Researcher: The target is an Arf-GAP domain-containing protein from Bilateria, possibly just one domain of it: MSATARRKQEEKHLKLVRELGSRPHNRQCFECEQRGPTYIDITVGSFVCTSCSGILRGLNPPHRVKSISMTTFTEQEIEFLQSHGNEALLQLSRVEEGLQAEAIQPVFTM

The starting design is a 71-residue minibinder: QKITITREDVKSGKNKKRFKKIMKKKGLPFKSLFLAFVLGEFSAEEYLKMSKSERIDIFIRFLEIIQKELQ

How does it sit?

Modeller: All structures and outcomes here are computed, and none has been checked by experiment. Binder Pro29 rests against target Glu31, Ile55, Leu56 and Leu59, and binder residues 30 to 32 hydrogen-bond to that glutamate. Helices 3 and 4 cover a hydrophobic patch around target Val44 and Leu92, while binder Lys16 pairs with target Glu96 and Glu97.

Researcher: The first swap is p.Leu35Ala in helix 3, where leucine contacts target Phe30, Val44, Leu89 and Leu92. What happens?

Modeller: It is predicted to strengthen binding greatly and becomes the baseline. Alanine keeps only the Val44 contact, but binder Val10 and Lys11 now reach target Val95 and Glu97. The leucine may have been too bulky to let the binder settle.

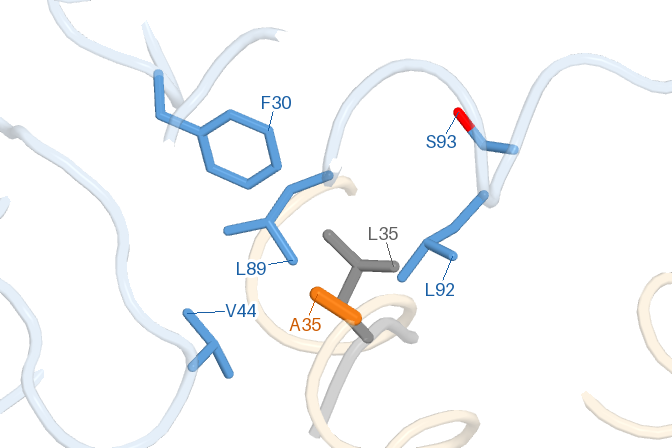
Binder p.Leu35Ala by target Phe30, Val44, Leu89 and Leu92, with the old side chain gray, the new orange and target residues blue. Each close-up shows one of several predicted models, with close polar atoms joined by dashes; a bond that most other predictions lack is treated as absent in the text.

Researcher: What about p.Glu69Leu, at a helix 5 position with no lasting target contact?

Modeller: Predicted binding is essentially unchanged, so the baseline stays. Leucine also sits clear of the target.

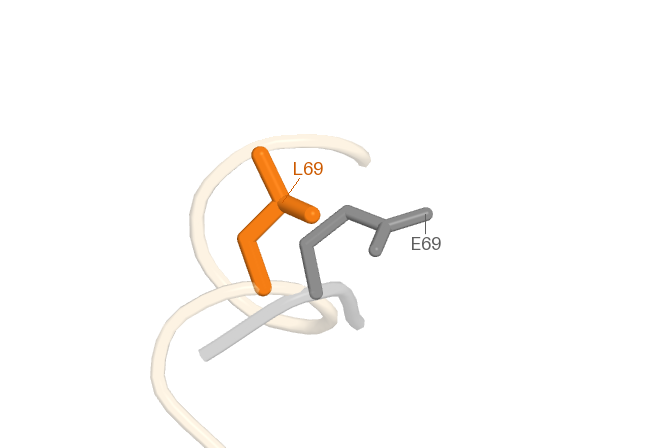
Binder p.Glu69Leu, with no target residue near enough to draw.

Researcher: Next come p.Lys16Phe, p.Ser32Ala and p.Leu39Phe. On the target, the lysine bonds to Ser93 and Glu96, the serine to Glu31, and the leucine touches Val44.

Modeller: Together they are predicted to weaken binding sharply and are dropped. The binder shifts. Its Phe39 adds target His84 and Ala88, but the Glu96 salt bridge and one Glu31 hydrogen bond vanish. Those polar losses may matter, though no swap is isolated.

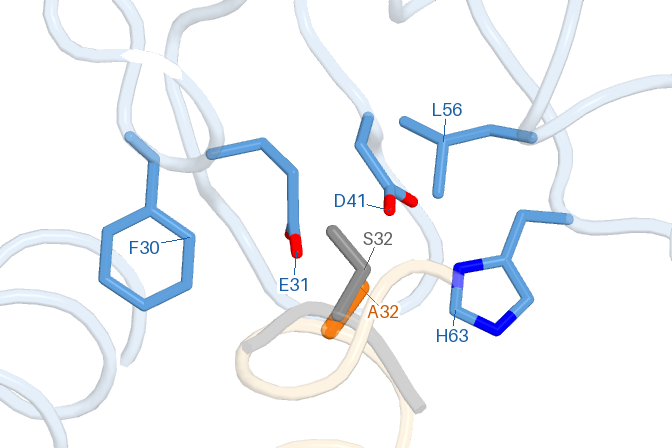
Binder p.Ser32Ala near target Phe30, Glu31 and Asp41.

Researcher: And p.Arg55Lys in helix 5, where arginine grazes target Val95?

Modeller: That is predicted to be harmless, but is not kept. Lysine preserves both the charge and the faint contact.

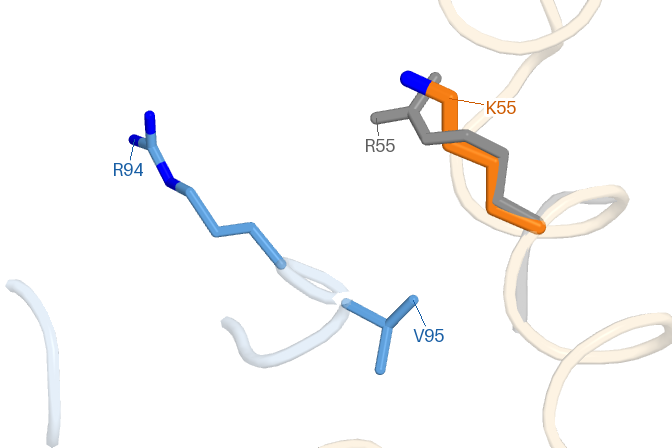
Binder p.Arg55Lys beside target Arg94 and Val95.

Researcher: This step combines p.Ala44Leu, p.Tyr47Ala and p.Ile56Val. Alanine brushes target His84, tyrosine lies on target Leu92 and bonds to its backbone, and isoleucine meets target Val95.

Modeller: The set is predicted to be helpful and becomes the baseline. Binder Leu44 covers His84 and Leu92, Ala47 only skims Leu92, and Val56 keeps Val95. Redistributing bulk along helix 4 may improve the fit, but the credit cannot be divided.

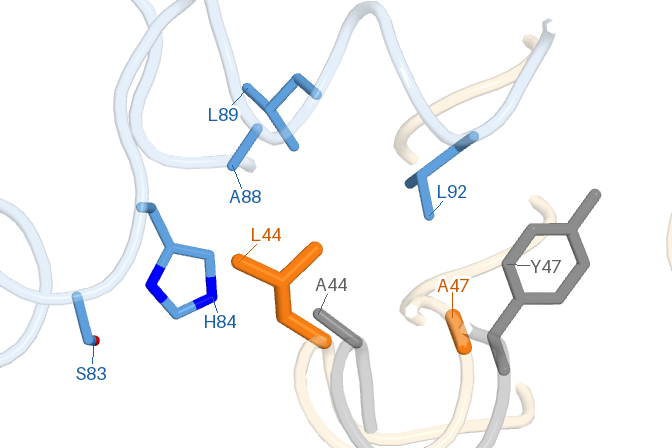
Binder p.Ala44Leu and p.Tyr47Ala near target His84 and Leu92.

Researcher: Does p.Ser12Ala matter? This helix 1 serine lightly touches target Glu96 and Gln100.

Modeller: Predicted binding holds level, and serine stays. Alanine makes the same glancing contacts, so the hydroxyl seems dispensable.

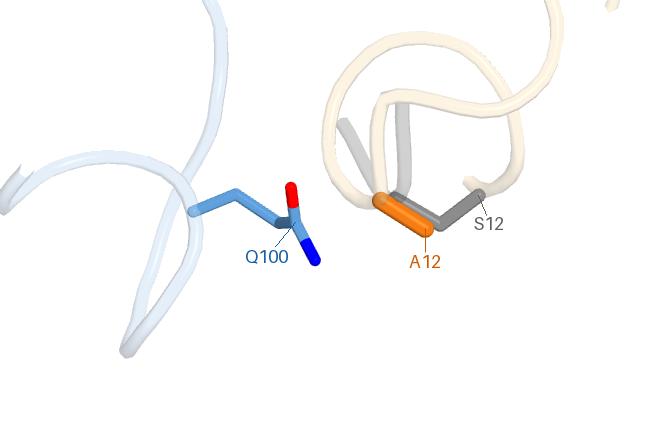
Binder p.Ser12Ala near target Gln100.

Researcher: Take p.Lys31Arg in helix 3. The lysine hydrogen-bonds to target Phe30 and Glu31 and forms a salt bridge with target Glu33.

Modeller: No real change is predicted, and the baseline stands. Arginine adds target Leu90 and a salt bridge to target Glu102. Competition from water may make that extra pairing worth little.

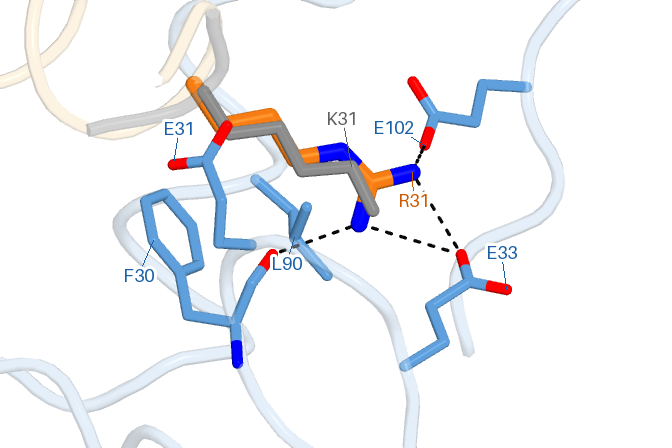
Binder p.Lys31Arg with target Phe30, Glu31, Glu33, Leu90 and Glu102.

Researcher: Now p.Ser12Ala returns with p.Lys20Ser and p.Lys52Phe. Binder Ser12 is marginal, Lys20 has no steady partner, and Lys52 contacts target Arg94, Val95 and the Glu96 backbone.

Modeller: The trio is predicted to be neutral and is set aside. Binder Phe52 lies along target residues 95 to 97, and binder Arg55 bonds to the Arg94 backbone, perhaps offsetting lost hydrogen bonds.

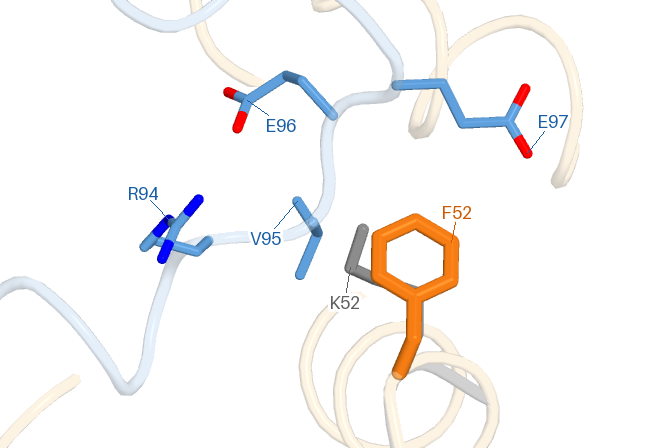
Binder p.Lys52Phe along target Arg94, Val95, Glu96 and Glu97.

Researcher: What of p.Lys11Ala? This helix 1 lysine holds target Glu97 by a salt bridge and a backbone hydrogen bond.

Modeller: It is predicted to be very harmful, so lysine stays. Alanine meets target Leu99 instead, and the binder moves, its N-terminus engaging the target's tail. Even the backbone bond goes, suggesting that the charged side chain keeps this segment aligned.

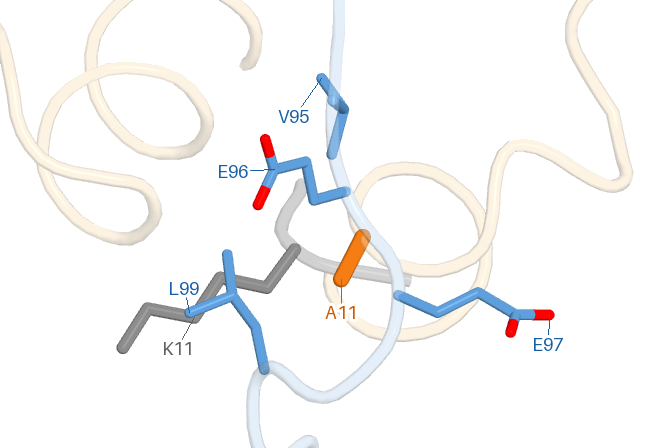
Binder p.Lys11Ala near target Glu97 and Leu99.

Researcher: How about p.Leu44Val, where leucine spans target His84 and Leu92?

Modeller: The swap is predicted to be harmless and is not adopted. Valine keeps His84 while binder Ala47 closes on Leu92, which may compensate.

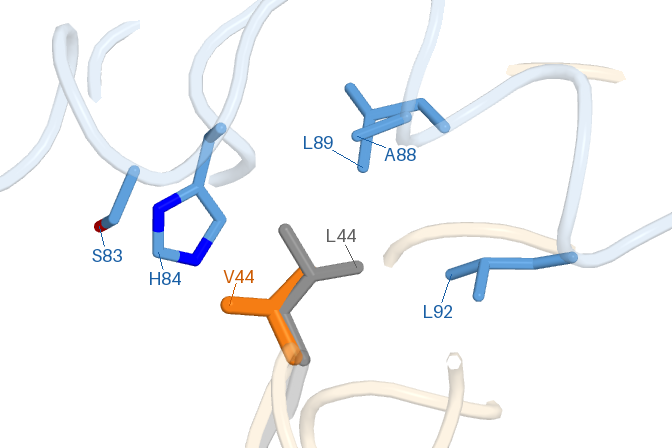
Binder p.Leu44Val near target His84 and Leu92.

Researcher: Consider p.Lys11Leu, p.Lys16Phe and p.Asp57Leu. The lysines pair with target Glu97 and Glu96 respectively, and the aspartate has no steady contact.

Modeller: They are predicted to weaken binding severely and are discarded. The binder repositions, with Leu11 on target Leu99 and the other two new residues unengaged. Hydrophobic side chains probably cannot stand in for charges at this acidic loop.

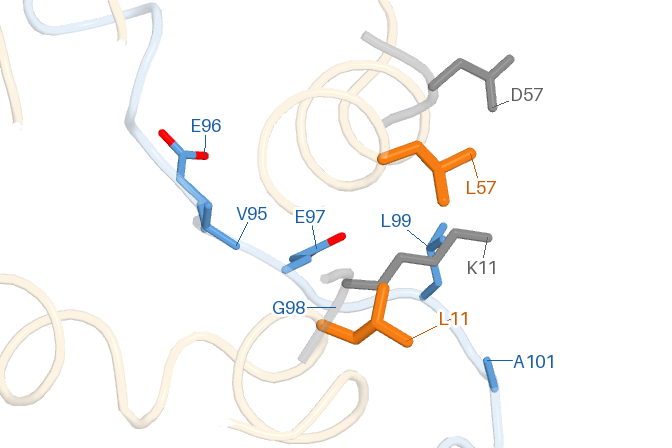
Binder p.Lys11Leu and p.Asp57Leu with target Glu96, Glu97 and Leu99.

Researcher: Then p.Pro29Leu, p.Phe30Leu and p.Phe34Met? The loop proline nestles against target Glu31, Ile55, Leu56 and Leu59. Binder Phe30 bonds through its backbone to Glu31, and binder Phe34 covers target Leu92 and Ser93.

Modeller: A large loss of binding is predicted, and the baseline remains. In a shifted arrangement, binder Leu29 keeps only Leu59, Leu30 loses its bond and Met34 has no steady contact. Proline's rigidity or the aromatic packing could be what is missing.

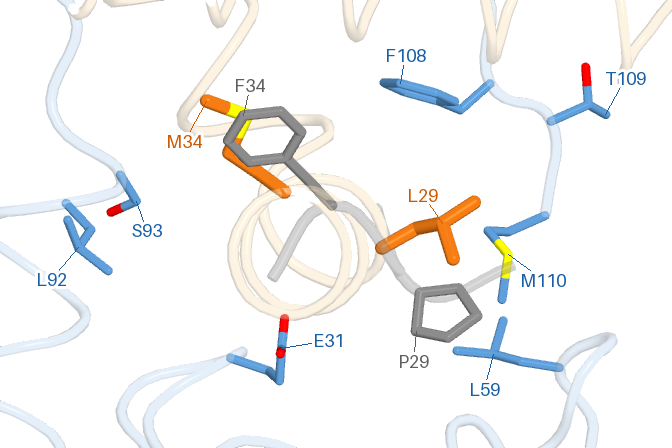
Binder p.Pro29Leu and p.Phe34Met with target Glu31, Leu59, Leu92 and Ser93.

Researcher: Here are p.Lys11Asn, p.Lys16Arg and p.Ala47Trp. The lysines hold target Glu97, Glu96 and Ser93, while the alanine skims target Leu92.

Modeller: This step is predicted to be harmful and is not kept. Binder Arg16 retains Glu96 and Trp47 reaches target Leu92 and Val95, but Asn11 disengages. Losing that charge is a plausible cause, though untested with asparagine alone.

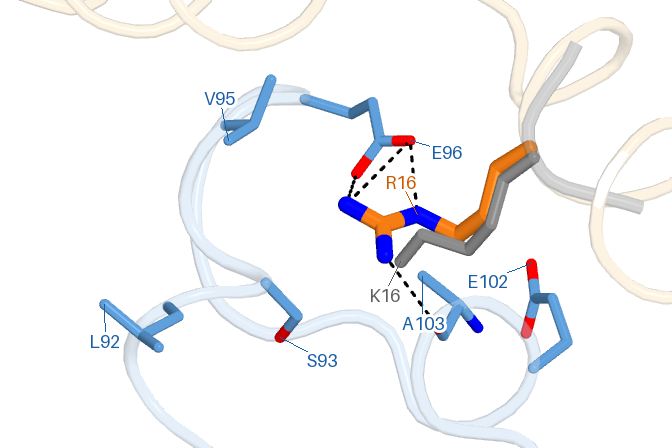
Binder p.Lys16Arg near target Ser93, Val95 and Glu96.

Researcher: And p.Gly27Pro, p.Ser32Lys and p.Leu44Met? On the target, the loop glycine grazes Ile55, the serine bonds to Glu31, and the leucine meets His84 and Leu92.

Modeller: Predicted binding falls steeply, so none is retained. No reliable placement emerges, leaving no contacts to explain it. Proline might strain the loop, or lysine might crowd the serine's site.

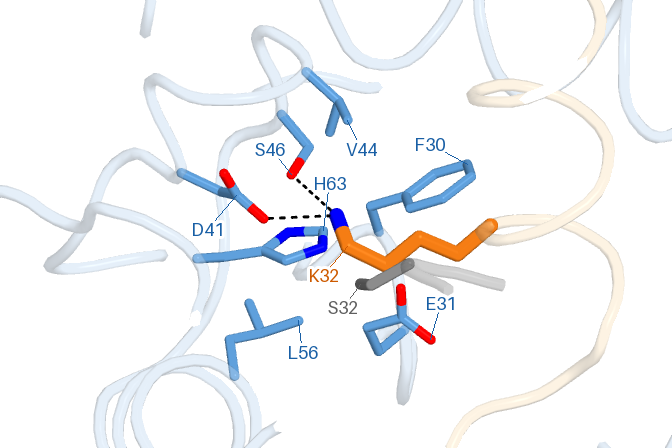
Binder p.Ser32Lys near target Glu31, Asp41 and Val44.

Researcher: Suppose p.Lys11Phe, p.Phe30Leu and p.Lys31Tyr. Binder Lys11 pairs with target Glu97, binder residues 30 and 31 bond to target Glu31, and Lys31 also holds target Phe30 and Glu33.

Modeller: That is predicted to weaken binding greatly, and the baseline stands. The backbone bonds to Glu31 survive, but the binder shifts, the Glu33 pairing goes and Phe11 lands on target Ser93 and Val95. Losing Glu97 again may account for much of it.

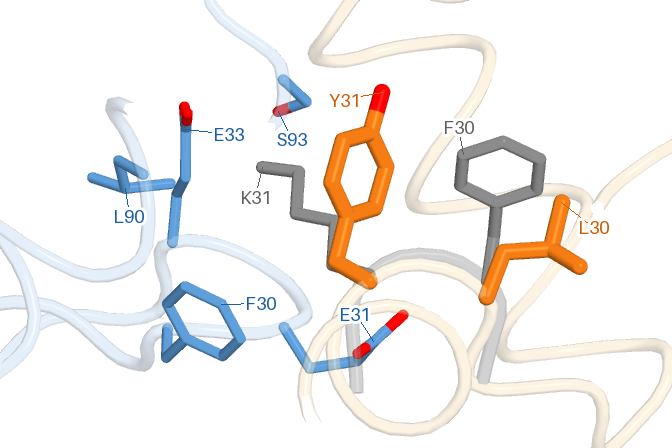
Binder p.Lys31Tyr and p.Phe30Leu by target Phe30, Glu31 and Glu33.

Researcher: What if p.Lys11Leu and p.Lys16Phe come with p.Val56Ile? The lysines pair with target Glu97 and Glu96, and the valine touches target Val95.

Modeller: The combination is predicted to be very harmful and is dropped. Binder Phe16 lies against both glutamates, Leu11 brushes target Gly98, and Ile56 skims Val95. Packing apparently cannot replace the salt bridges.

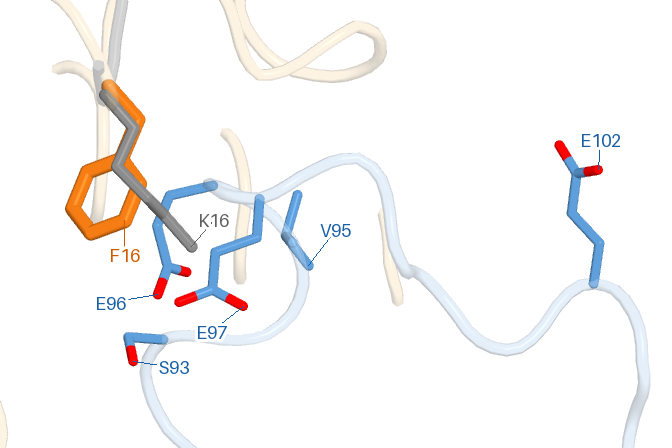
Binder p.Lys16Phe near target Glu96 and Glu97.

Researcher: How does p.Lys11Arg fare, at the lysine bonded to target Glu97?

Modeller: Binding is predicted to stay about the same, and lysine remains. Arginine reproduces the salt bridge, packing and backbone bond, suggesting that a long, positive side chain is what counts.

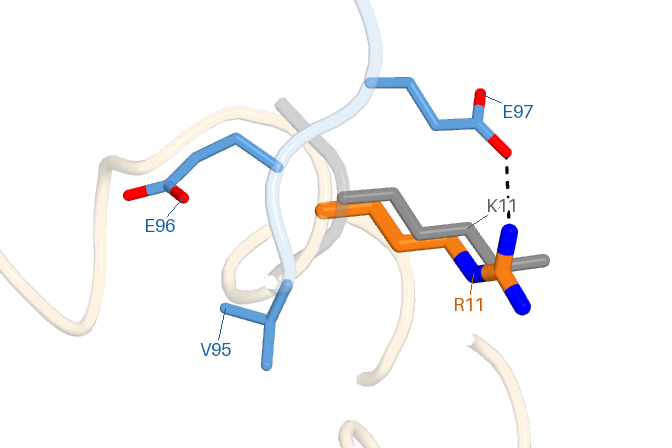
Binder p.Lys11Arg beside target Glu97.

Researcher: And p.Lys31Leu, replacing the lysine that engages target Phe30, Glu31 and Glu33?

Modeller: It is predicted to be harmless, with the baseline unchanged. Leucine gives up the Glu33 salt bridge and Phe30 hydrogen bond but keeps the packing and the backbone bond to Glu31. Charge seems optional here.

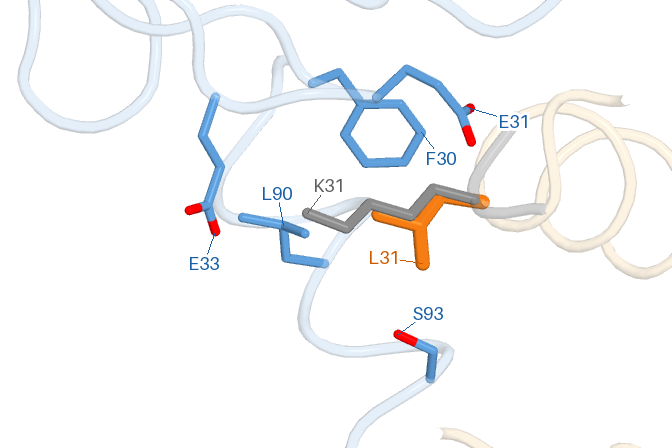
Binder p.Lys31Leu by target Phe30, Glu31 and Glu33.

Researcher: Which design comes out best?

Modeller: The one carrying p.Leu35Ala, p.Ala44Leu, p.Tyr47Ala and p.Ile56Val, predicted to bind far better than the start, with a confidently modelled interface: QKITITREDVKSGKNKKRFKKIMKKKGLPFKSLFAAFVLGEFSLEEALKMSKSERVDIFIRFLEIIQKELQ

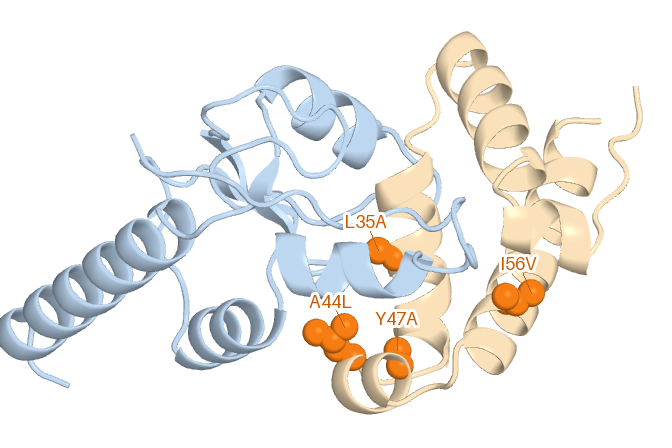
The final complex, with the target pale blue, the binder pale orange and side chains that differ from the start as orange spheres.

Researcher: So what does this target want from a binder?

Modeller: The predictions most clearly favor a small side chain at binder position 35, facing target Phe30 and Val44, and lysine or arginine at 11, facing target Glu97. Leucine or valine suits binder position 44, by target His84, while 31 accepts lysine, arginine or leucine.

Evidence from combined swaps also favors keeping a positive charge at binder position 16 for target Glu96, Pro29 against target Ile55 and Leu59, Ser32 for target Glu31, and Phe34 over target Leu92. Avoid restoring leucine at 35 or trading the charges that face the acidic loop for hydrophobic side chains, even where those would add contacts.